# Designing a Nanobody Against an Actinomycete Glutaredoxin

The target, a glutaredoxin from Actinomycetes: MPESAGTGRAVTLLVRERCHLCDVALAEVREVCGELGVPWSTEDVDADPEQRAEYGDRVPVILVDGVEHGYWKVEPDRLRAALTR

The starting nanobody: EVQLVESGGGVVQPGGSLRLSCAASGFIFRYDDMHWVRQAPGKGPEWVSSILALTGYTLYADSVKGRFTISRDNSKNTLYLQMNSLRPEDTALYYCARTKYGIDYYELELEEIDYSSQGTLVTVSS

The two are predicted to dock like this:
């Protein structure tokens, strides 16, 4: 696992309890990020009131380097392209 | 607040079995890869086993393969380690851990741990 998460690319998946779309999205994030050697993590959108207010109506949310890349579904080719540019 | 609380340690004779449990709270357990680590007296920490989120794919250190089984129950937010055929060299403080980032299908690098439990002592002696 690279130590350079703050200086390289990183993916955060914002998730919620009891969320089928989140399960699907996590599997896809793990696959793409594992292929490319990109660190990824999950965050509970409901654990932070500001995050819940900003993102809670469209979970799961995919953040690339902290910037919203997409929501609800991972599009693997588009995510791969974003991470390799 | 992330909390990991383990239990199930004790004293057992060689060849015996123990089952460790680790109760998790403060995060969505089902989405995190989970790990067991041990530290024998006077030694550094040693990775024991990992179980990946969702797929349930398992990884084991060579020293415990075939004897230990990691598992999880996401409905109870609990991680388990079934330890069979215990040997004196398995004597250690065992703790469960979470990493900040998901791991690949490789062994855990201990620097990746962001939270761990305090540990439960397992002593294997006659």
């Amino acid at each position: 696992m690279p130590e350079s998460a703050g200086t390289g690319r990183a993916v955060t998946l914002l998730v919620r309890e009891r969320c089928h779309l989140c399960d699907v999205a996590l599997a896809e994030v793990r696959e793409v990020c594992g292929e490319l050697g990109v660190p990824w993590s999950t965050e509970d959108v409901d654990a932070d009131p500001e995050q819940r207010a900003e993102y809670g109506d469209r979970v799961p949310v995919i953040l690339v380097d902290g910037v919203e890349h997409g929501y609800w579904k991972v599009e693997p080719d588009r995510l791969r392209a974003a991470l390799t540019r | 607040e992330v909390q990991l609380v383990e239990s199930g340690g004790g004293v057992v004779q060689p060849g015996g079995s123990l089952r460790l449990s680790c109760a998790a709270s403060g995060f969505i357990f089902r989405y995190d890869d989970m790990h067991w680590v041990r530290q024998a007296p006077g030694k550094g920490p040693e990775w024991v086993s990992s179980i990946l989120a969702l797929t349930g794919y398992t990884l084991y250190a060579d020293s415990v393969k075939g004897r230990f089984t990691i598992s999880r129950d996401n409905s109870k937010n609990t991680l388990y380690l079934q330890m069979n055929s215990l040997r004196p060299e398995d004597t250690a403080l065992y703790y469960c851990a979470r990493t900040k980032y998901g791991i690949d299908y490789y062994e855990l690098e201990l620097e990746e741990i962001d939270y761990s439990s305090q540990g439960t002592l397992v002593t294997v002696s006659s």

The site spans a target helix carrying D23, L26 and R30, strand residues including V15 and W40 to T42, and nearby loops. Numbering is sequential along each chain, not by an antibody scheme, and residues belong to the binder unless marked as the target's. All structures and binding outcomes here are computed predictions, not measurements. Each step mutates the template, the best design so far.

## Y31E/D32H/Y101D

Q: Y31 lies against target V15, C22, D23, L26 and T42, hydrogen-bonding to target D23 and the C19 backbone. D32 grazes target T42, and Y101 covers target M1 and P39 to S41. Is Y31E/D32H/Y101D predicted to bind more strongly or more weakly?

A: Far more weakly, and no reliable pose emerges. Replacing two interface rings with carboxylates probably sacrifices packing, though no mutation is isolated.

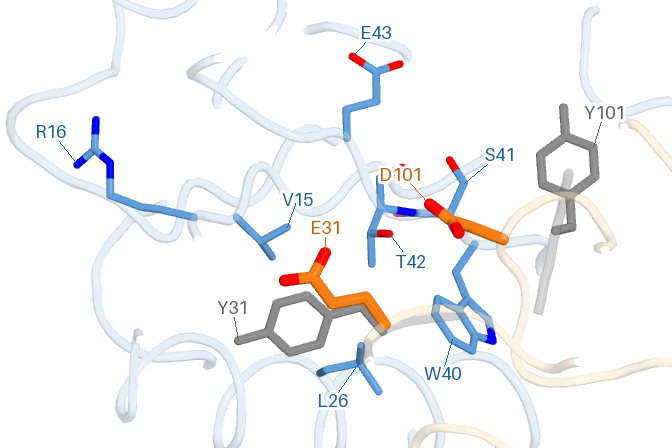
Y31E and Y101D overlaid on the template pose near target L26 and W40, with old side chains gray, new ones orange and target residues blue. These views use one predicted model apiece and draw its polar contacts as dashes; the discussion ignores those that don't recur across predictions.

## Y31F/D104S/E109N

Q: Y31 both packs and hydrogen-bonds, while D104 and E109 only brush target G34 and M1, respectively. Is Y31F/D104S/E109N beneficial, detrimental or neutral?

A: Beneficial, as modelled, and it becomes the template. F31 loses the hydrogen bonds but still meets target V15, C22 and L26. S104 and N109 remain peripheral. Binder R30 gains a hydrogen bond to the target E17 backbone, and Y105 settles against target R30, which may compensate.

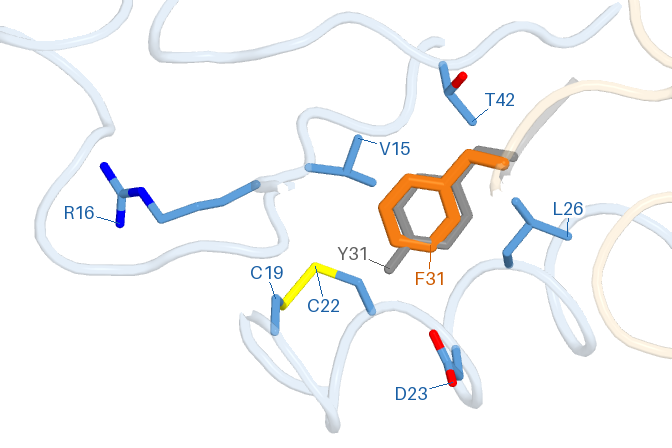
Y31F among target V15, C22, D23 and L26.

## T55S

Q: T55 has no lasting target contact. Is T55S expected to bind better, worse or the same?

A: Better, so it is carried forward. S55 makes no steady contact either. F31 now reaches target D23, while Y105 loses its packing against target R30. These shifts do not clearly explain the gain.

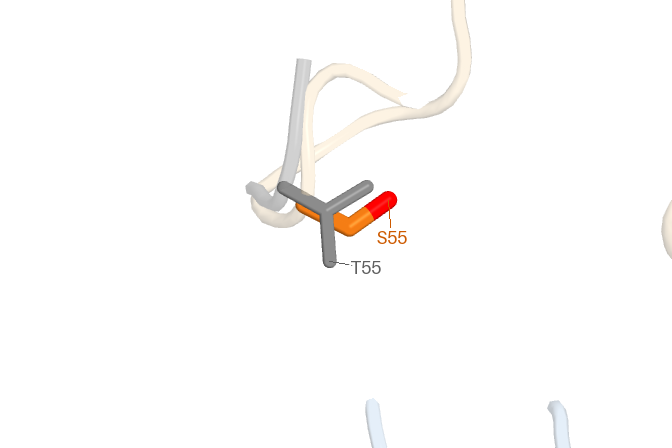
T55S, with no target residue close enough to draw.

## E112K

Q: E112 lightly touches target M1. Does E112K improve predicted recognition?

A: No, it worsens sharply. K112 finds no stable partner, Y101 loses its packing with target W40, and I103 loses its backbone hydrogen bond to target R30. The charge reversal may unsettle the binder's long loop.

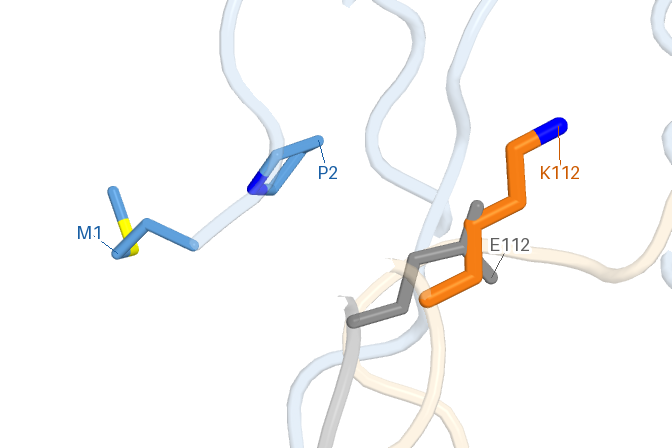
E112K near target M1 and P2.

## F31Y/D32Y/S104D

Q: F31 rests on target V15, C22, D23 and L26, D32 grazes target T42, and S104 skims target R30, G34 and W40. Does F31Y/D32Y/S104D strengthen, weaken or preserve binding?

A: Strengthens, by this estimate, giving a new template. Y31 recovers both hydrogen bonds, Y32 adds one to the target T42 backbone, and D104 brushes target G34. Hydrogen bonds from binder R30 to target E17 and from A53 to target R30 disappear. The paired tyrosines plausibly outweigh those losses, but individual credit is uncertain.

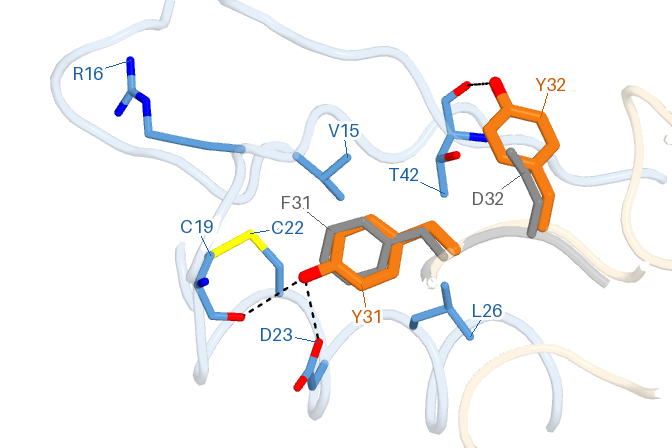
F31Y and D32Y near target C19, D23 and T42.

## K100T

Q: K100 makes only glancing contact with target W40 and S41. Is K100T a stronger predicted binder or a weaker one?

A: A much weaker one, with no dependable pose. Such light contacts cannot explain this; perhaps lysine supports the loop's shape.

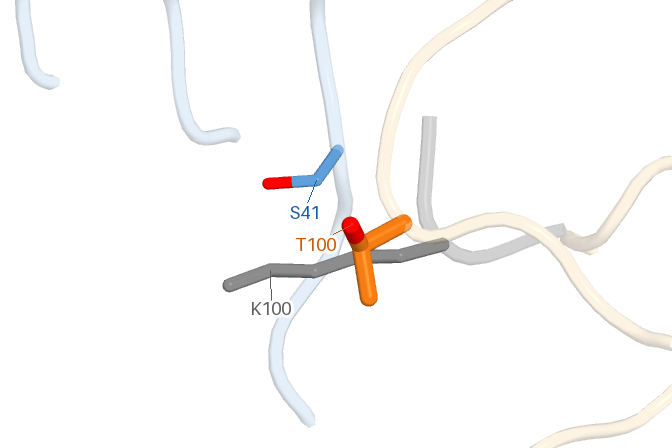
K100T beside target S41.

## Y31F/D33Y/I103L

Q: Y31 hydrogen-bonds to target C19 and D23. Target R30 forms a salt bridge with D33 and a hydrogen bond with the I103 backbone. Which label fits Y31F/D33Y/I103L: beneficial, detrimental or neutral?

A: Strongly detrimental in the prediction, and the binder cannot be placed confidently. F31 is tolerated in earlier templates, so suspicion falls on losing the salt bridge, although I103L may contribute.

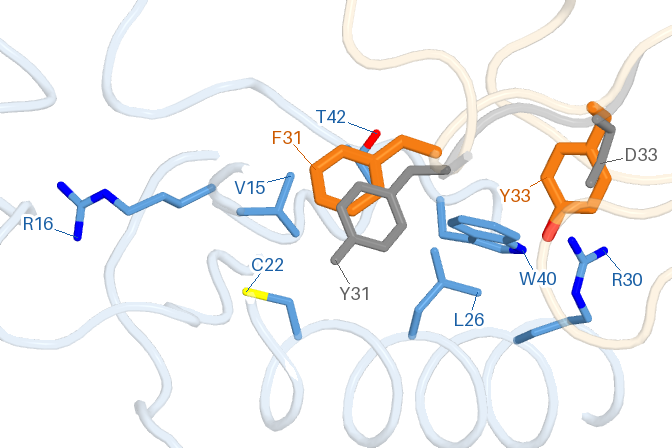
Y31F and D33Y overlaid on the template pose near target L26 and R30.

## Y31F

Q: Y31 offers the target both a ring and a hydrogen-bonding hydroxyl. Is Y31F alone better, worse or the same for predicted binding?

A: About the same, and the template keeps tyrosine. F31 preserves the packing and adds target C22. The hydroxyl's bonds and Y32's bond vanish, while binder R30 regains the target E17 backbone. The ring appears to matter most.

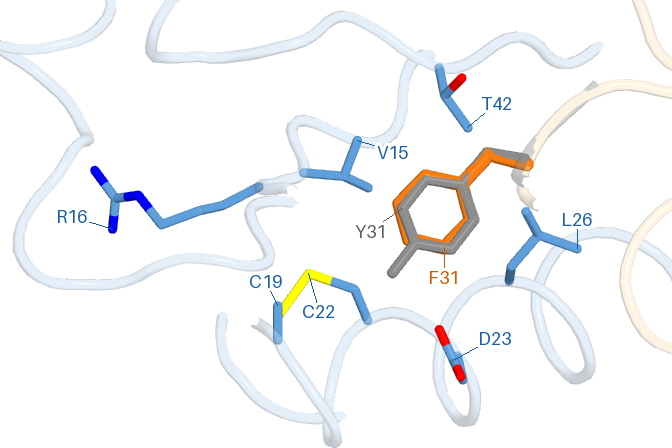
Y31F amid target V15, C22, L26 and T42.

## Y101S

Q: Y101 lies across target P39, W40 and S41. Does Y101S confer improved recognition?

A: No, modelled recognition is far worse. S101 scarcely reaches target P39 and W40, and Y31 trades packing against target D23 for a hydrogen bond to the target R16 backbone. Serine is probably too small to cover the patch.

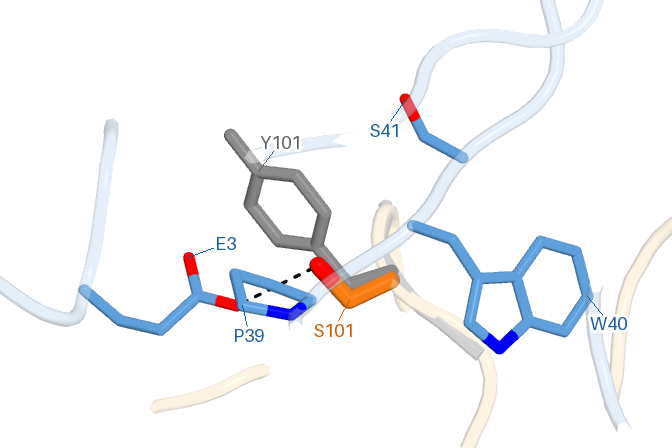
Y101S near target P39, W40 and S41.

## A53Q

Q: A53 sits just within reach of target R30. Would A53Q strengthen, weaken or preserve binding?

A: Weaken it greatly, by this estimate, leaving no trustworthy pose. Glutamine may crowd target R30, which D33, L52 and I103 already engage.

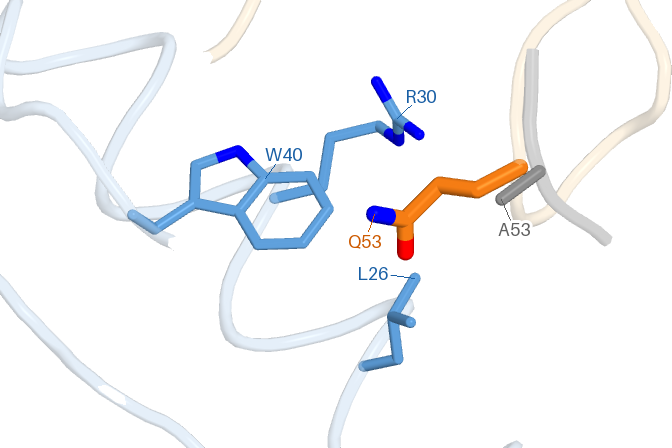
A53Q overlaid on the template pose near target L26, R30 and W40.

## D33E/G102A/Y105W

Q: D33 pairs with target R30, which Y105 grazes, and G102 hydrogen-bonds backbone to backbone with target W40. Is D33E/G102A/Y105W expected to be a stronger binder or a weaker one?

A: Far weaker. A102 keeps its bond and presses against target W40, while W105 stays marginal. Target R30 loses the salt bridge and its I103 bond, gaining one to the A53 backbone. Conserving charge seemingly does not ensure the right geometry.

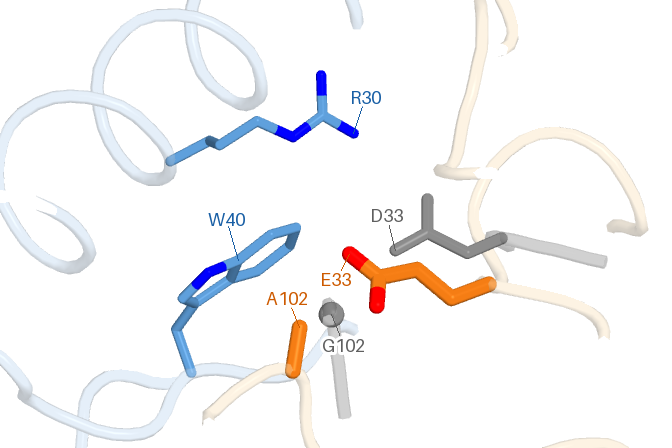
G102A and D33E with target R30 and W40.

## Y101I/G102S/I103S

Q: Y101 covers target P39 to S41, while the G102 and I103 backbones hold target W40 and R30, respectively. Is Y101I/G102S/I103S beneficial, detrimental or neutral?

A: Highly detrimental, as computed, with no convincing pose. Losing both the ring and glycine's flexibility may spoil the fit along the target strand.

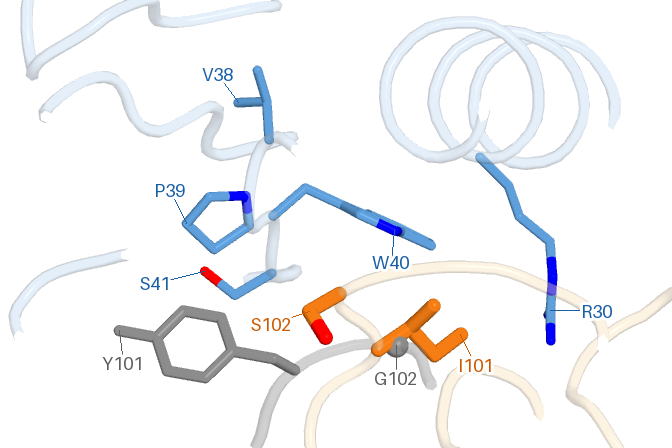
Y101I and G102S near target P39, W40 and S41.

## Y101W

Q: Y101 rests its ring on target P39, W40 and S41. Should Y101W bind better, worse or the same?

A: About the same in the prediction, so the template stands. W101 keeps those contacts and adds target M1, P2 and A10, while Y32 loses its hydrogen bond. Either large aromatic seems adequate.

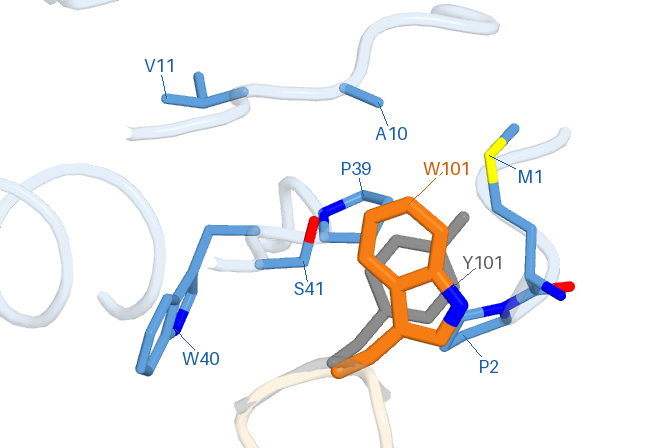
Y101W with target M1, P2, P39 and W40.

## G102S/D104P/N109T

Q: G102 bonds to the target W40 backbone, D104 brushes target G34, and N109 has no steady partner. Does G102S/D104P/N109T improve predicted recognition?

A: No, it falls steeply. S102 retains the bond and leans on target W40, while P104 and T109 make no lasting contact. Hydrogen bonds from Y31 to target C19 and I103 to target R30 are lost. Serine or proline may distort the loop.

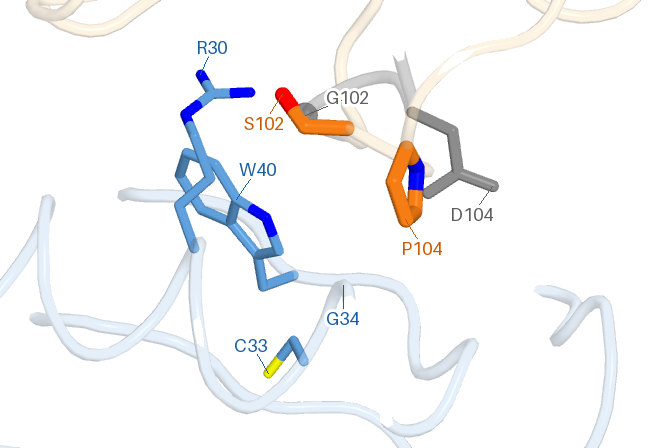
G102S and D104P near target R30, G34 and W40.

## R30Y/D33E/L54N

Q: Binder R30 and D33 form salt bridges with target D23 and R30, respectively, and L54 nestles against target D23 and L26. Does R30Y/D33E/L54N strengthen, weaken or preserve binding?

A: Weakens it severely, by this estimate, and the pose becomes uncertain. Disturbing both charge pairs and a hydrophobic contact likely loosens the hold on the helix.

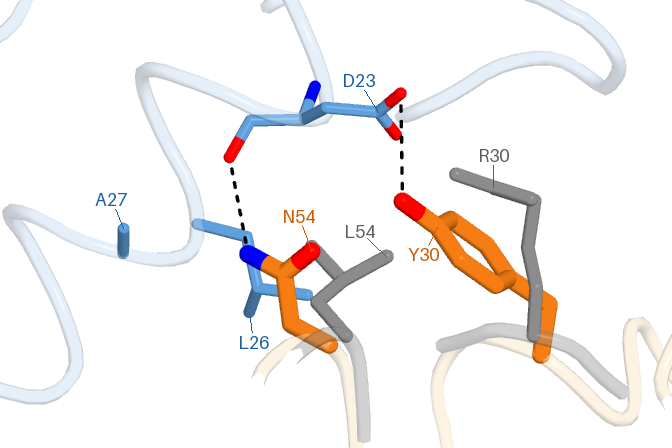
L54N and R30Y beside target D23, L26 and A27.

## Y101V

Q: Y101 spans target P39, W40 and S41. Is Y101V a stronger predicted binder or a weaker one?

A: Much weaker. V101 retains only target P39, and Y32 loses its hydrogen bond. Hydrophobicity without a ring's reach appears insufficient.

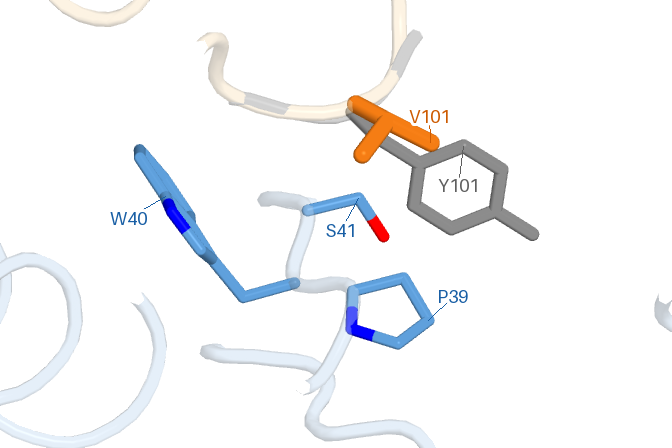
Y101V beside target P39, W40 and S41.

## What the target favors

The best design comes from the F31Y/D32Y/S104D step. Its net mutations are D32Y/T55S/E109N, and it is predicted to bind far better than the start, with a confidently modelled interface.

Its sequence: EVQLVESGGGVVQPGGSLRLSCAASGFIFRYYDMHWVRQAPGKGPEWVSSILALSGYTLYADSVKGRFTISRDNSKNTLYLQMNSLRPEDTALYYCARTKYGIDYYELNLEEIDYSSQGTLVTVSS

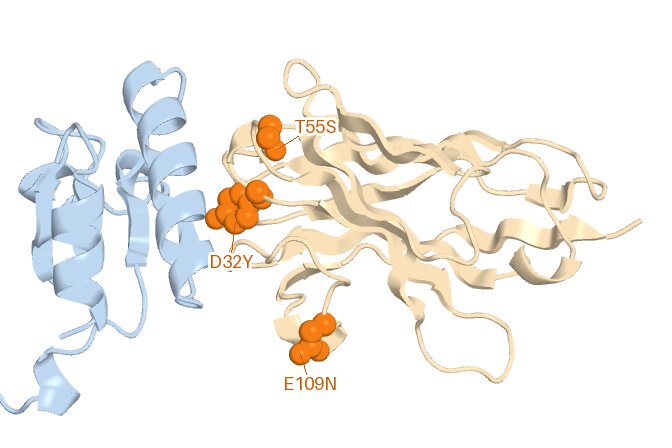
The final complex, target pale blue and binder pale orange, with side chains that differ from the start as orange spheres.

The predictions favor two aromatic anchors: tyrosine or phenylalanine at 31 against target V15 and L26, and tyrosine or tryptophan at 101 over target P39 to S41. The best design also uses Y32 to bond with the target T42 backbone, serine at 55, hydrophobic packing from I28, L52 and L54, and salt bridges from binder R30 and D33.

They disfavor small side chains at 101, glutamine at 53, threonine at 100 and lysine at 112. They also favor leaving the salt bridges and the backbone-bonding G102 and I103 intact, although that evidence comes from combined mutations.